# Tuning a minibinder against a MarR family regulator

The target is a DNA-binding MarR family transcriptional regulator from Microbacteriaceae, or possibly one domain of it.

Target sequence: MKTDAPTSAGDLDTATLLSLAGSLAEGAVIEAVRARGYEVTRAHGYVFQRLLTGDQTITALAADLRITQQGASKHVAELERLGLVSRRVAPDDRRSRIVGLTDAGREVIDAARRARTEFEARVRAIVGDDLLAATRRALAMVLDEGGTSAHIADRSVPLDE

The site centres on a helical stretch from T16 to A35. Around it lie the target's N-terminal segment, the loop from E39 to T41, and a helical patch near R122.

The starting binder has 83 residues: SDLDFDVNEKTNYKNYTIAEIILSMARKIEEANGGKDISDEELIKYMKELAKKLGLEKKLEAFVDQYGVPIIIAIYKLFYGKR

Folding the sequences together gives this model.
């Protein structure tokens, strides 16, 4: 780097703007959780997302996240140490562990949801309704051309894609 | 005008993206500043001071090289600005 650092956001190309804006949106959610004292990672967020639909076995988490059972167990152990999830023996299979959210885990999810809502509101306050709608339409058009609408509508988080 | 930052030596910034680092630093500055208005110049001064205390000077420099100083100001105003 020399003296040619960008002097405004308008100096950045589209790919750089999208990368930074996406990182800020995701970071805002994670930072809201960290500000409450929970040092979570992106991987922990994926576990939470699966647990929203109910308690899950470690095997199901590993399959959905496309990682090893040891990897899923590590993430669950980290969240358990934070007090955000708990494990119990599956009633139908004593070798299986069922993972569920604690009350603190539910509070973290609520904080993350509020952070998303607040981020959207702040963006709307800056750009206004019309420009935000146009921006969302433009991004959706790009994603629809790439055939990703089904994945977005499913709300799944494919780790390998 | 130095702020008294609450630096937590347990934080491992290795797992933070550069955007997360900037957001974490912005929050620490807002907390230390007590929610008072802050000039753009003061904000950049505090960012540099905090980066030095946290050992994040190279990360801050990389952010500025890639995105520019005005983006740091915009991020702070996005989350803590009164407008």
């Amino acid at each position: 780097m020399k003296t040619d650092a960008p002097t405004s956001a308008g100096d950045l190309d589209t790919a750089t703007l999208l990368s930074l804006a996406g990182s800020l949106a995701e970071g805002a959610v994670i930072e809201a959780v960290r500000a409450r004292g929970y040092e979570v990672t992106r991987a922990h967020g994926y576990v939470f997302q699966r647990l929203l639909t109910g308690d899950q076995t470690i095997t199901a988490l590993a399959a959905d996240l496309r990682i090893t059972q040891q990897g899923a167990s590590k993430h669950v152990a980290e969240l358990e140490r934070l007090g955000l999830v708990s494990r119990r023996v599956a009633p139908d299979d004593r070798r299986s562990r069922i993972v569920g959210l604690t009350d603190a885990g539910r509070e973290v999810i609520d904080a993350a949801r509020r952070a998303r809502t607040e981020f959207e509101a702040r963006v709307r306050a800056i750009v206004g309704d019309d420009l935000l709608a146009a921006t969302r339409r433009a991004l959706a058009m790009v994603l629809d051309e790439g055939g990703t609408s089904a994945h977005i509508a499913d709300r799944s988080v494919p780790l390998d894609e | 005008s130095d702020l008294d930052f609450d630096v937590n030596e347990k934080t491992n910034y290795k797992n933070y993206t550069i955007a997360e680092i900037i957001l974490s630093m912005a929050r620490k500055i807002e907390e230390a500043n007590g929610g008072k208005d802050i000039s753009d110049e003061e904000l950049i001064k505090y960012m540099k001071e905090l980066a030095k205390k946290l050992g994040l000077e190279k990360k801050l420099e990389a952010f500025v090289d890639q995105y520019g100083v005005p983006i740091i100001i915009a991020i702070y105003k996005l989350f803590y600005g009164k407008r």

Nothing here comes from an experiment: all structures and changes in binding are computed. Each candidate is compared with the parent sequence, the best design up to that point.

## Candidate 1

Q: What do N15D in a binder loop, A19Y in helix 1, and Q66A and Y67F in helix 3 do together?

A: Predicted affinity decreases sharply. In the parent sequence, A19 rests against target S23 and Y67 against target T16 and L20, while N15 and Q66 only graze the site. The candidate cannot be placed reliably on the target, so the damage cannot be traced to one edit. None is kept.

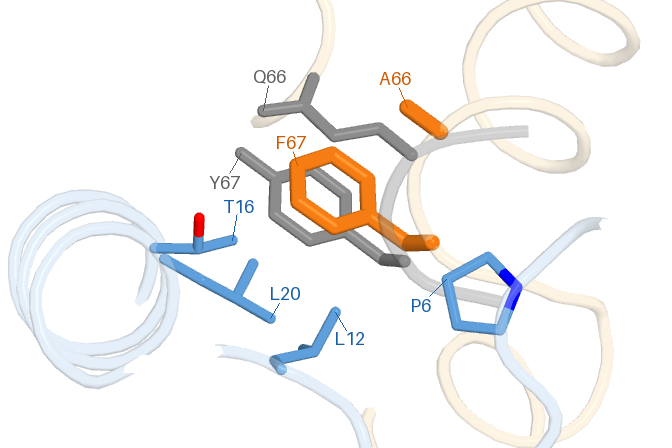
Y67F and Q66A near target P6, L12, T16 and L20, with old side chains gray, new ones orange and target residues blue. Throughout, dashed lines are the polar contacts of just the one model drawn; the discussion ignores those that don't recur across predictions.

## Candidate 2

Q: How does the binder respond to A19I and E30H in helix 1, with V69Y and L78F in helix 4?

A: The modelled interaction gets stronger, and all four edits are kept. Where A19 meets only target S23, I19 also reaches L20 and L24. Where L78 lies against target R122, F78 adds F119, V123 and I126, plus a backbone hydrogen bond to R122. H30 and Y69 make no lasting contact. Broader hydrophobic coverage is the likely benefit, although binder L23 and F79 give up some packing and no edit is isolated.

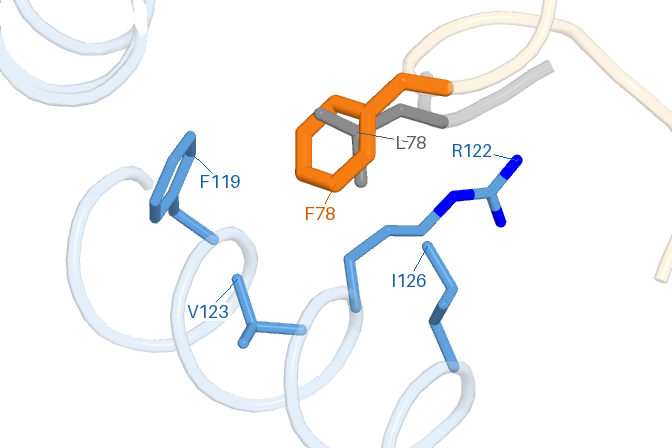
L78F beside target F119, R122, V123 and I126.

## Candidate 3

Q: What follows from Y16M in the loop, L23V and S24E in helix 1, and Y67W in helix 3?

A: Predicted affinity is much lower, and the parent sequence stays. No dependable complex emerges. Methionine cannot reproduce Y16's hydroxyl chemistry, putting hydrogen bonds to target R34 and E39 at risk. Valine may fall short of target G27, glutamate may repel E31, and tryptophan may crowd T16 and L20.

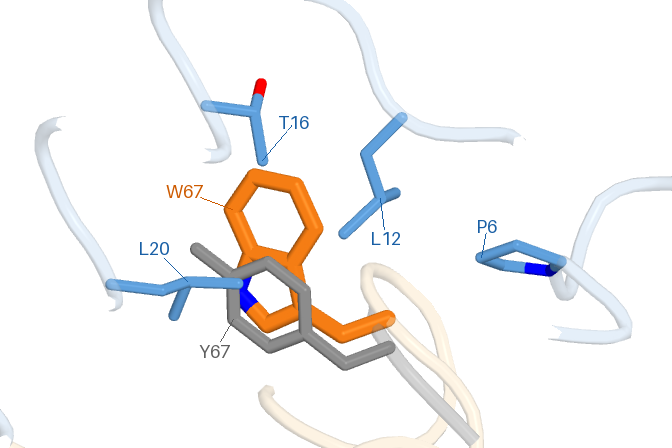
Y67W with target P6, L12, T16 and L20.

## Candidate 4

Q: Suppose the edits are T11E in the loop, Y67D in helix 3, and I75L and F78K in helix 4?

A: The modelled interaction gets far weaker, with no trustworthy placement, and the edits are dropped. Charges replace the aromatic rings covering target L20 and the F119 patch, which probably suits those nonpolar surfaces poorly. The set also puts an acid near target E39 and reshapes the side chain against L24.

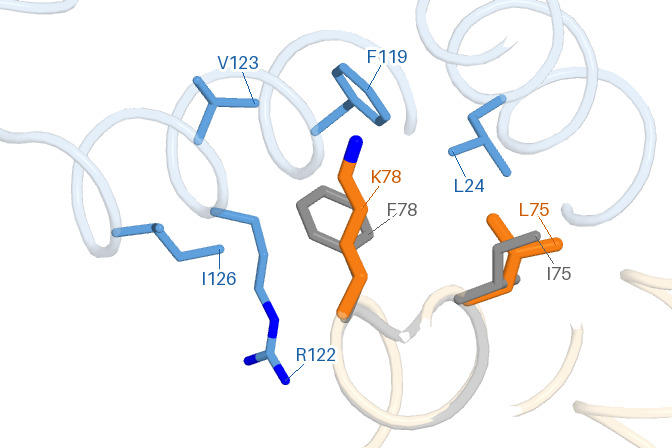
F78K and I75L laid onto the parent's pose, near target L24, F119, R122, V123 and I126.

## Candidate 5

Q: What does the loop edit N15K do alone?

A: Predicted affinity is about the same, so N15 stays. Lysine keeps asparagine's packing against target T41 and adds a salt bridge to E78. The cost of taking both charges partly out of water may cancel their attraction.

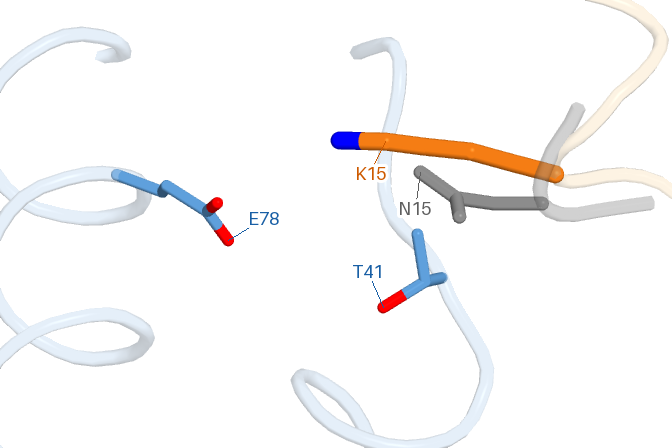
N15K beside target T41 and E78.

## Candidate 6

Q: What comes of moving a side-chain branch in helix 4 with I72L?

A: Predicted affinity increases, and L72 joins the parent sequence. Neither side chain holds a contact with the target. Elsewhere, binder I71 gains packing against target S8, while binder Y67 loses T16. A small adjustment in how helix 4 sits could be responsible, but direct contacts do not explain the gain.

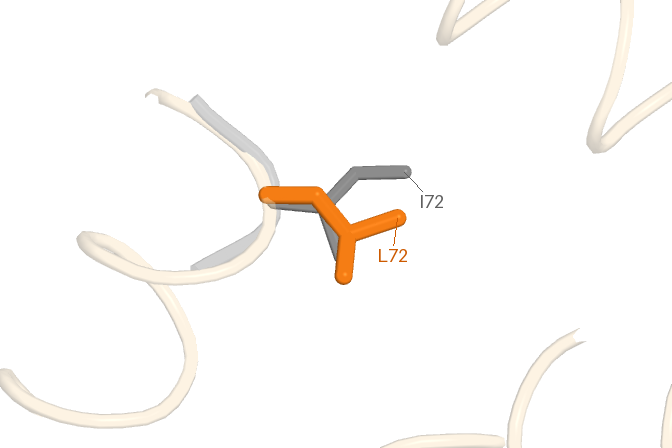
I72L, with no target residue close enough to draw.

## Candidate 7

Q: How does adding a positive charge to helix 3 with Q66K play out?

A: The modelled interaction is essentially unchanged, and Q66 remains. Glutamine and lysine both just brush target P6, which offers no charged partner.

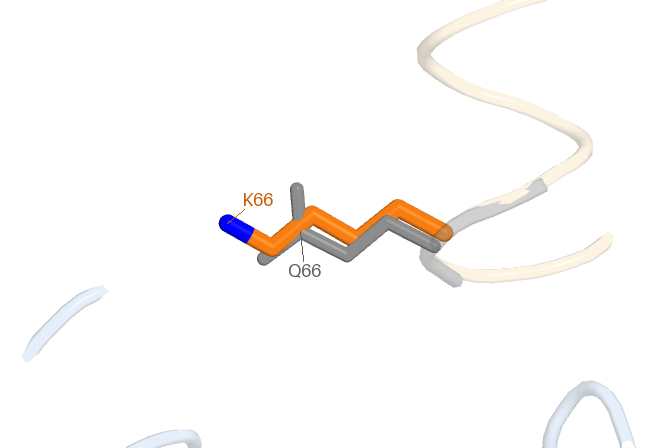
Q66K, with no target residue within drawing range.

## Candidate 8

Q: What about A26M and K28I in helix 1, with D65K and Q66K in helix 3?

A: Predicted affinity is higher, and all four are carried forward. Positions 26 and 28 have no steady target contact before or after, while 65 and 66 lose faint touches with target A5 and P6. The contacts leave this result unexplained; the binder's own packing or overall charge may matter.

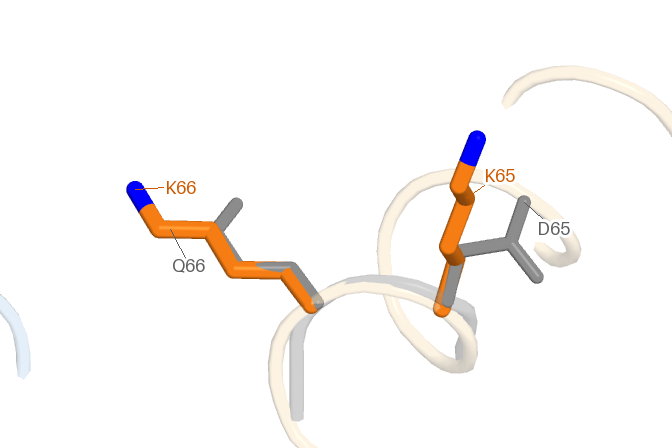
D65K and Q66K, with no target residue near enough to show.

## Candidate 9

Q: Where do I19G, E20D and R27Y in helix 1, plus Y67R in helix 3, lead?

A: Predicted affinity decreases greatly, and the set is discarded. The bound arrangement becomes uncertain. Glycine removes the side chain lying on target S23 and L24 and may loosen the helix. Tyrosine cannot keep R27's salt bridge to target E31, aspartate shortens the reach toward R34, and arginine brings charge toward L20. Any of these could contribute.

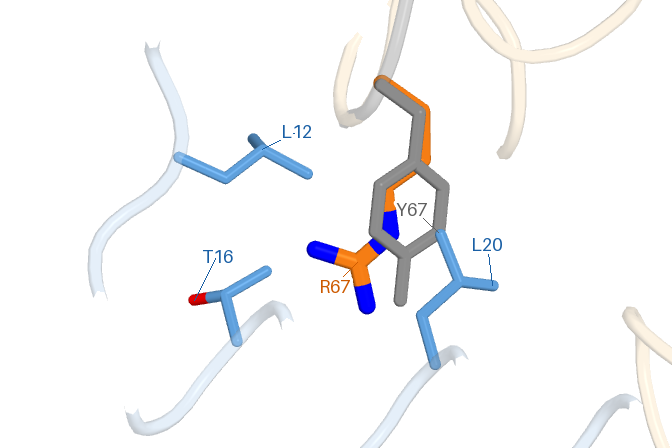
Y67R laid onto the parent's pose, near target L12, T16 and L20.

## Candidate 10

Q: What happens with E20D by itself in helix 1?

A: The modelled interaction gets weaker, so E20 is retained. Both acids form a salt bridge with target R34, so the pairing alone does not explain the difference. Aspartate is one methylene shorter and may reach its partner with poorer geometry.

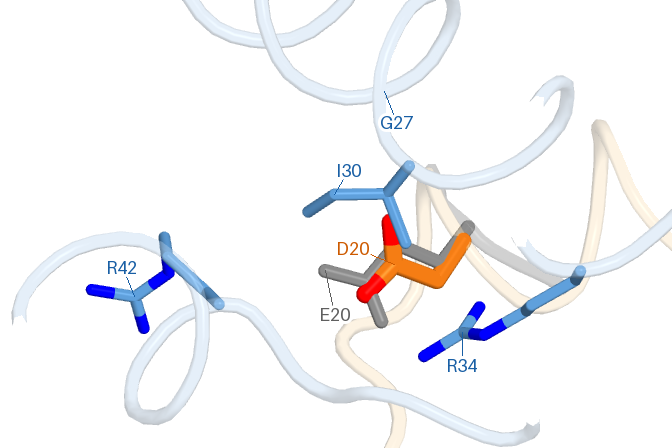
E20D among target G27, I30, R34 and R42.

## Candidate 11

Q: How do L23Y in helix 1, Y67D in helix 3, and I71Y and F78K in helix 4 fare?

A: Predicted affinity is far lower, and nothing is kept. Without a reliable complex, the old contacts offer the only clues. Binder L23 fits against target G27, and I71 against S8, A9 and L12, where tyrosines may be too bulky. As in candidate 4, charges replace the rings covering target L20 and the F119 patch.

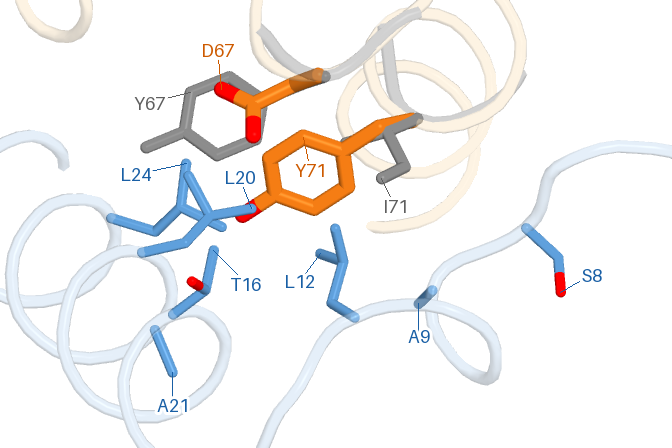
I71Y and Y67D laid onto the parent's pose, near target S8, A9, L12, T16 and L20.

## Candidate 12

Q: What is the effect of the loop edits E9P, N15K and K82P?

A: The modelled interaction gets stronger, making this the parent sequence. N15 only skims target R34, whereas K15 lies against T41 and pairs with E78. Positions 9 and 82 have no steady target contact in either form. Binder N8 gains a hydrogen bond to target E39, and binder Y16 gains one to the V40 backbone along with packing on T41. Binder E20 loses its bridge to R34.

Since N15K alone is neutral in an earlier parent, the prolines may help by stiffening the loops, though neither is tested separately.

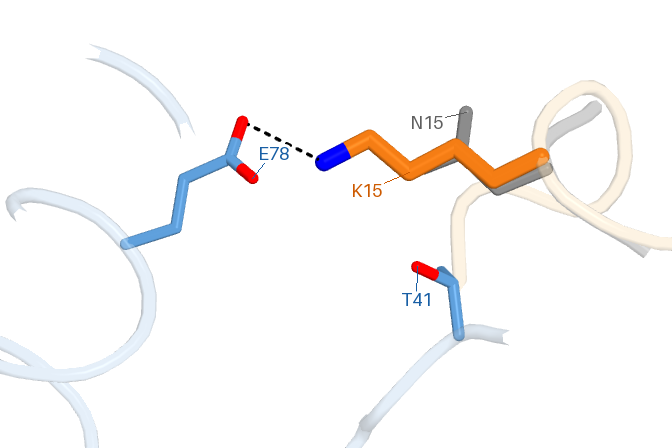
N15K with target T41 and E78.

## Candidate 13

Q: What results from I19Y in helix 1, Y67F in helix 3 and I75L in helix 4?

A: Predicted affinity decreases steeply, and the edits are set aside. Local contacts hardly account for it: position 19 still covers target L20, S23 and L24, position 75 still meets L24, and F67 keeps L20 while adding L12. However, binder N8 lets go of target E39, and Y16 loses its V40 hydrogen bond and T41 packing. The new shapes may shift the binder enough to disturb that loop.

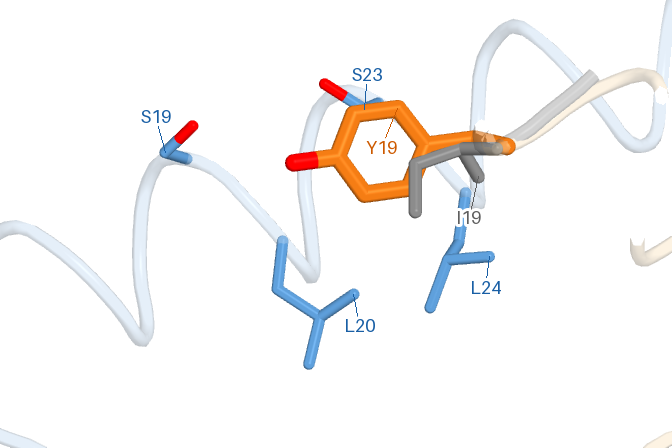
I19Y beside target S19, L20, S23 and L24.

## Candidate 14

Q: What does P70Q do in helix 4?

A: Predicted affinity holds roughly level, and P70 stays. Either residue rests against target T7, suggesting some tolerance here. Binder F78 loses its backbone hydrogen bond to target R122 at no evident net cost.

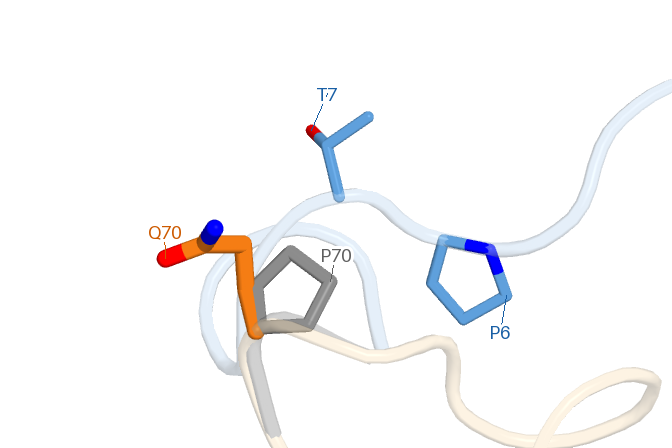
P70Q next to target P6 and T7.

## Candidate 15

Q: How does the interface take L23F and S24Y in helix 1, with K66L in helix 3?

A: The modelled interaction gets much weaker, leaving the parent sequence in place. F23 adds target S23 and E31 to leucine's contacts with L24 and G27. Y24 loses serine's hydrogen bond to target R34, and L66 loses a glancing touch with P6. Hydrogen bonds from binder N8 and T11 to target E39, and from Y16 to R34, also vanish. The larger rings may push the loop out of position.

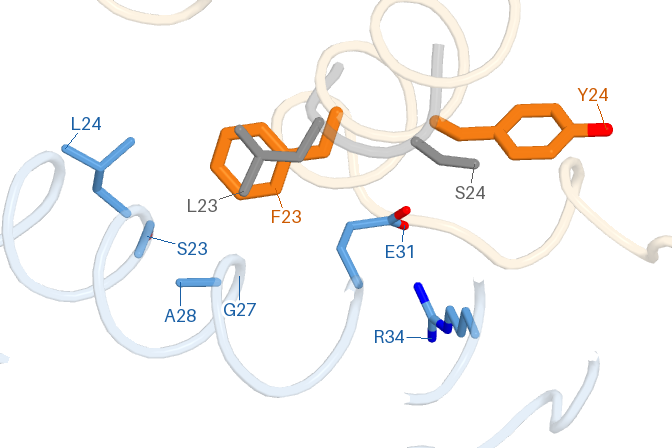
L23F and S24Y facing target S23, L24, G27, E31 and R34.

## Candidate 16

Q: What if K15I in the loop accompanies E20G, K66R and I75V in helices 1, 3 and 4?

A: Predicted affinity is much lower, and none is adopted. I15 still meets target T41 but cannot pair with E78. G20 gives up glutamate's packing against target I30 and may destabilize its helix. R66 merely grazes target P6 and T16, and V75 keeps L24. The same loop hydrogen bonds disappear as in candidate 15, possibly a shared cause.

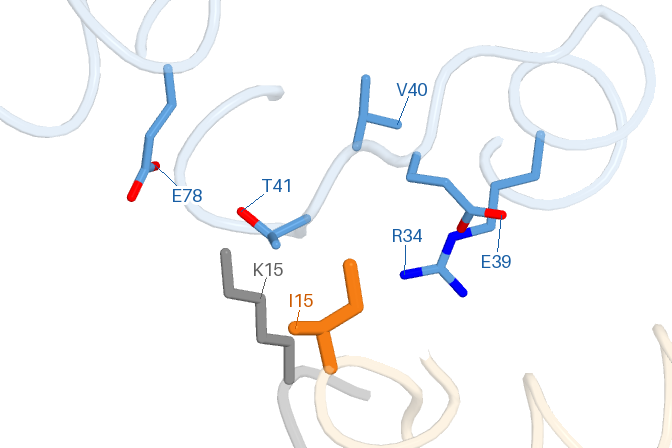
K15I near target R34, E39, V40, T41 and E78.

## Candidate 17

Q: What do N8D and T11E in the loop and F78L in helix 4 bring?

A: The modelled interaction gets far weaker, so the parent sequence stands. N8 and T11 both hydrogen-bond to target E39; D8 loses steady contact, and E11 sets a negative charge beside that acid. L78 keeps the backbone bond to target R122 but loses the ring's packing on F119, R122, V123 and I126. Repulsion and reduced hydrophobic burial probably both count.

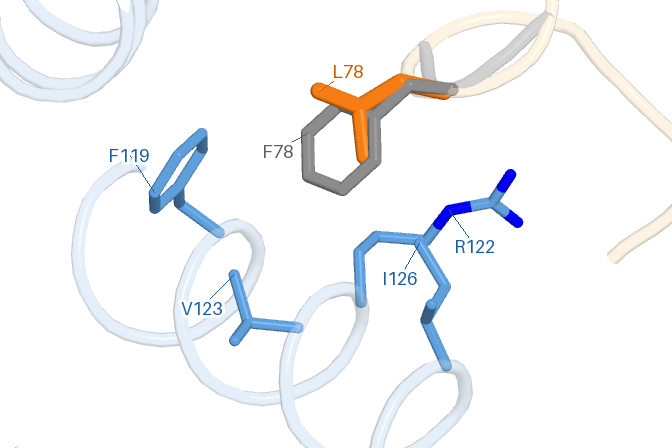
F78L beside target F119, R122, V123 and I126.

## Candidate 18

Q: How does the single edit I75W in helix 4 turn out?

A: Predicted affinity decreases sharply, and I75 is kept. Tryptophan extends isoleucine's contact with target L24 to L20, and binder E20 regains its bridge to R34. Yet binder N8 loses target E39, and Y16 loses its V40 hydrogen bond and T41 packing. The large ring may act as a wedge, adding contact locally while unseating the loop.

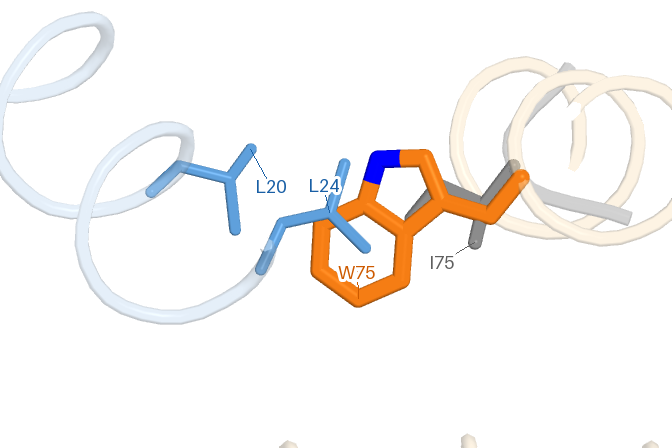
I75W against target L20 and L24.

## The resulting design

Candidate 12 is the best overall, with far higher predicted affinity than the start and a confidently modelled interface. It carries E9P, N15K, A19I, A26M, K28I, E30H, D65K, Q66K, V69Y, I72L, L78F and K82P.

Final sequence: SDLDFDVNPKTNYKKYTIIEIILSMMRIIHEANGGKDISDEELIKYMKELAKKLGLEKKLEAFVKKYGYPILIAIYKFFYGPR

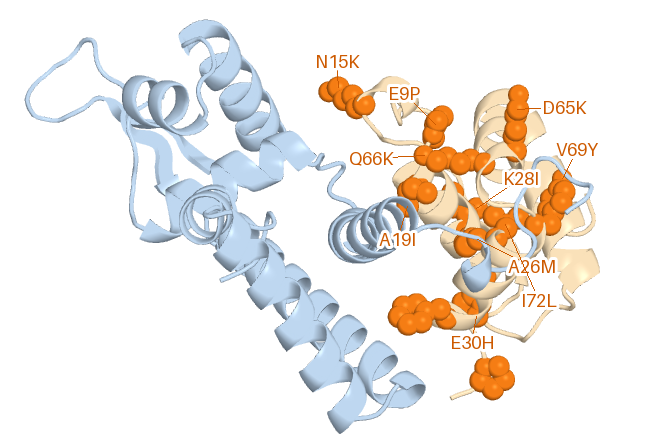
The whole final complex, with the target pale blue, the binder pale orange and side chains that differ from the start as orange spheres.

## What this target wants

The predictions favor a hydrophobic centre with carefully sized side chains. Aliphatic residues at binder positions 19, 23 and 75 cover target L20, S23, L24 and G27, while binder I71 meets the N-terminal segment. Phenylalanines at 78 and 79 cover the patch around target F119. Tyrosine at 67, against target L20, appears worth keeping: every candidate replacing it fares far worse, although always alongside other edits.

At the polar edge, the predictions favor hydrogen-bonding side chains at binder positions 8, 11, 16 and 24, which engage target R34, E39 and the V40 backbone. Binder R27 and K15 supply positive charges for target E31 and E78, though N15K alone brings no clear gain. Glutamate is preferred to aspartate at 20. Positions without direct contact also deserve attention, as I72L shows.

The predictions disfavor tryptophan at 75. Combined edits also argue, less directly, against large rings at 19, 23, 24 and 71, charges at 67 and 78, acids facing target E39, and glycine in helix 1. Extra packing or a restored salt bridge appears to be a poor trade when it costs the loop its hydrogen bonds.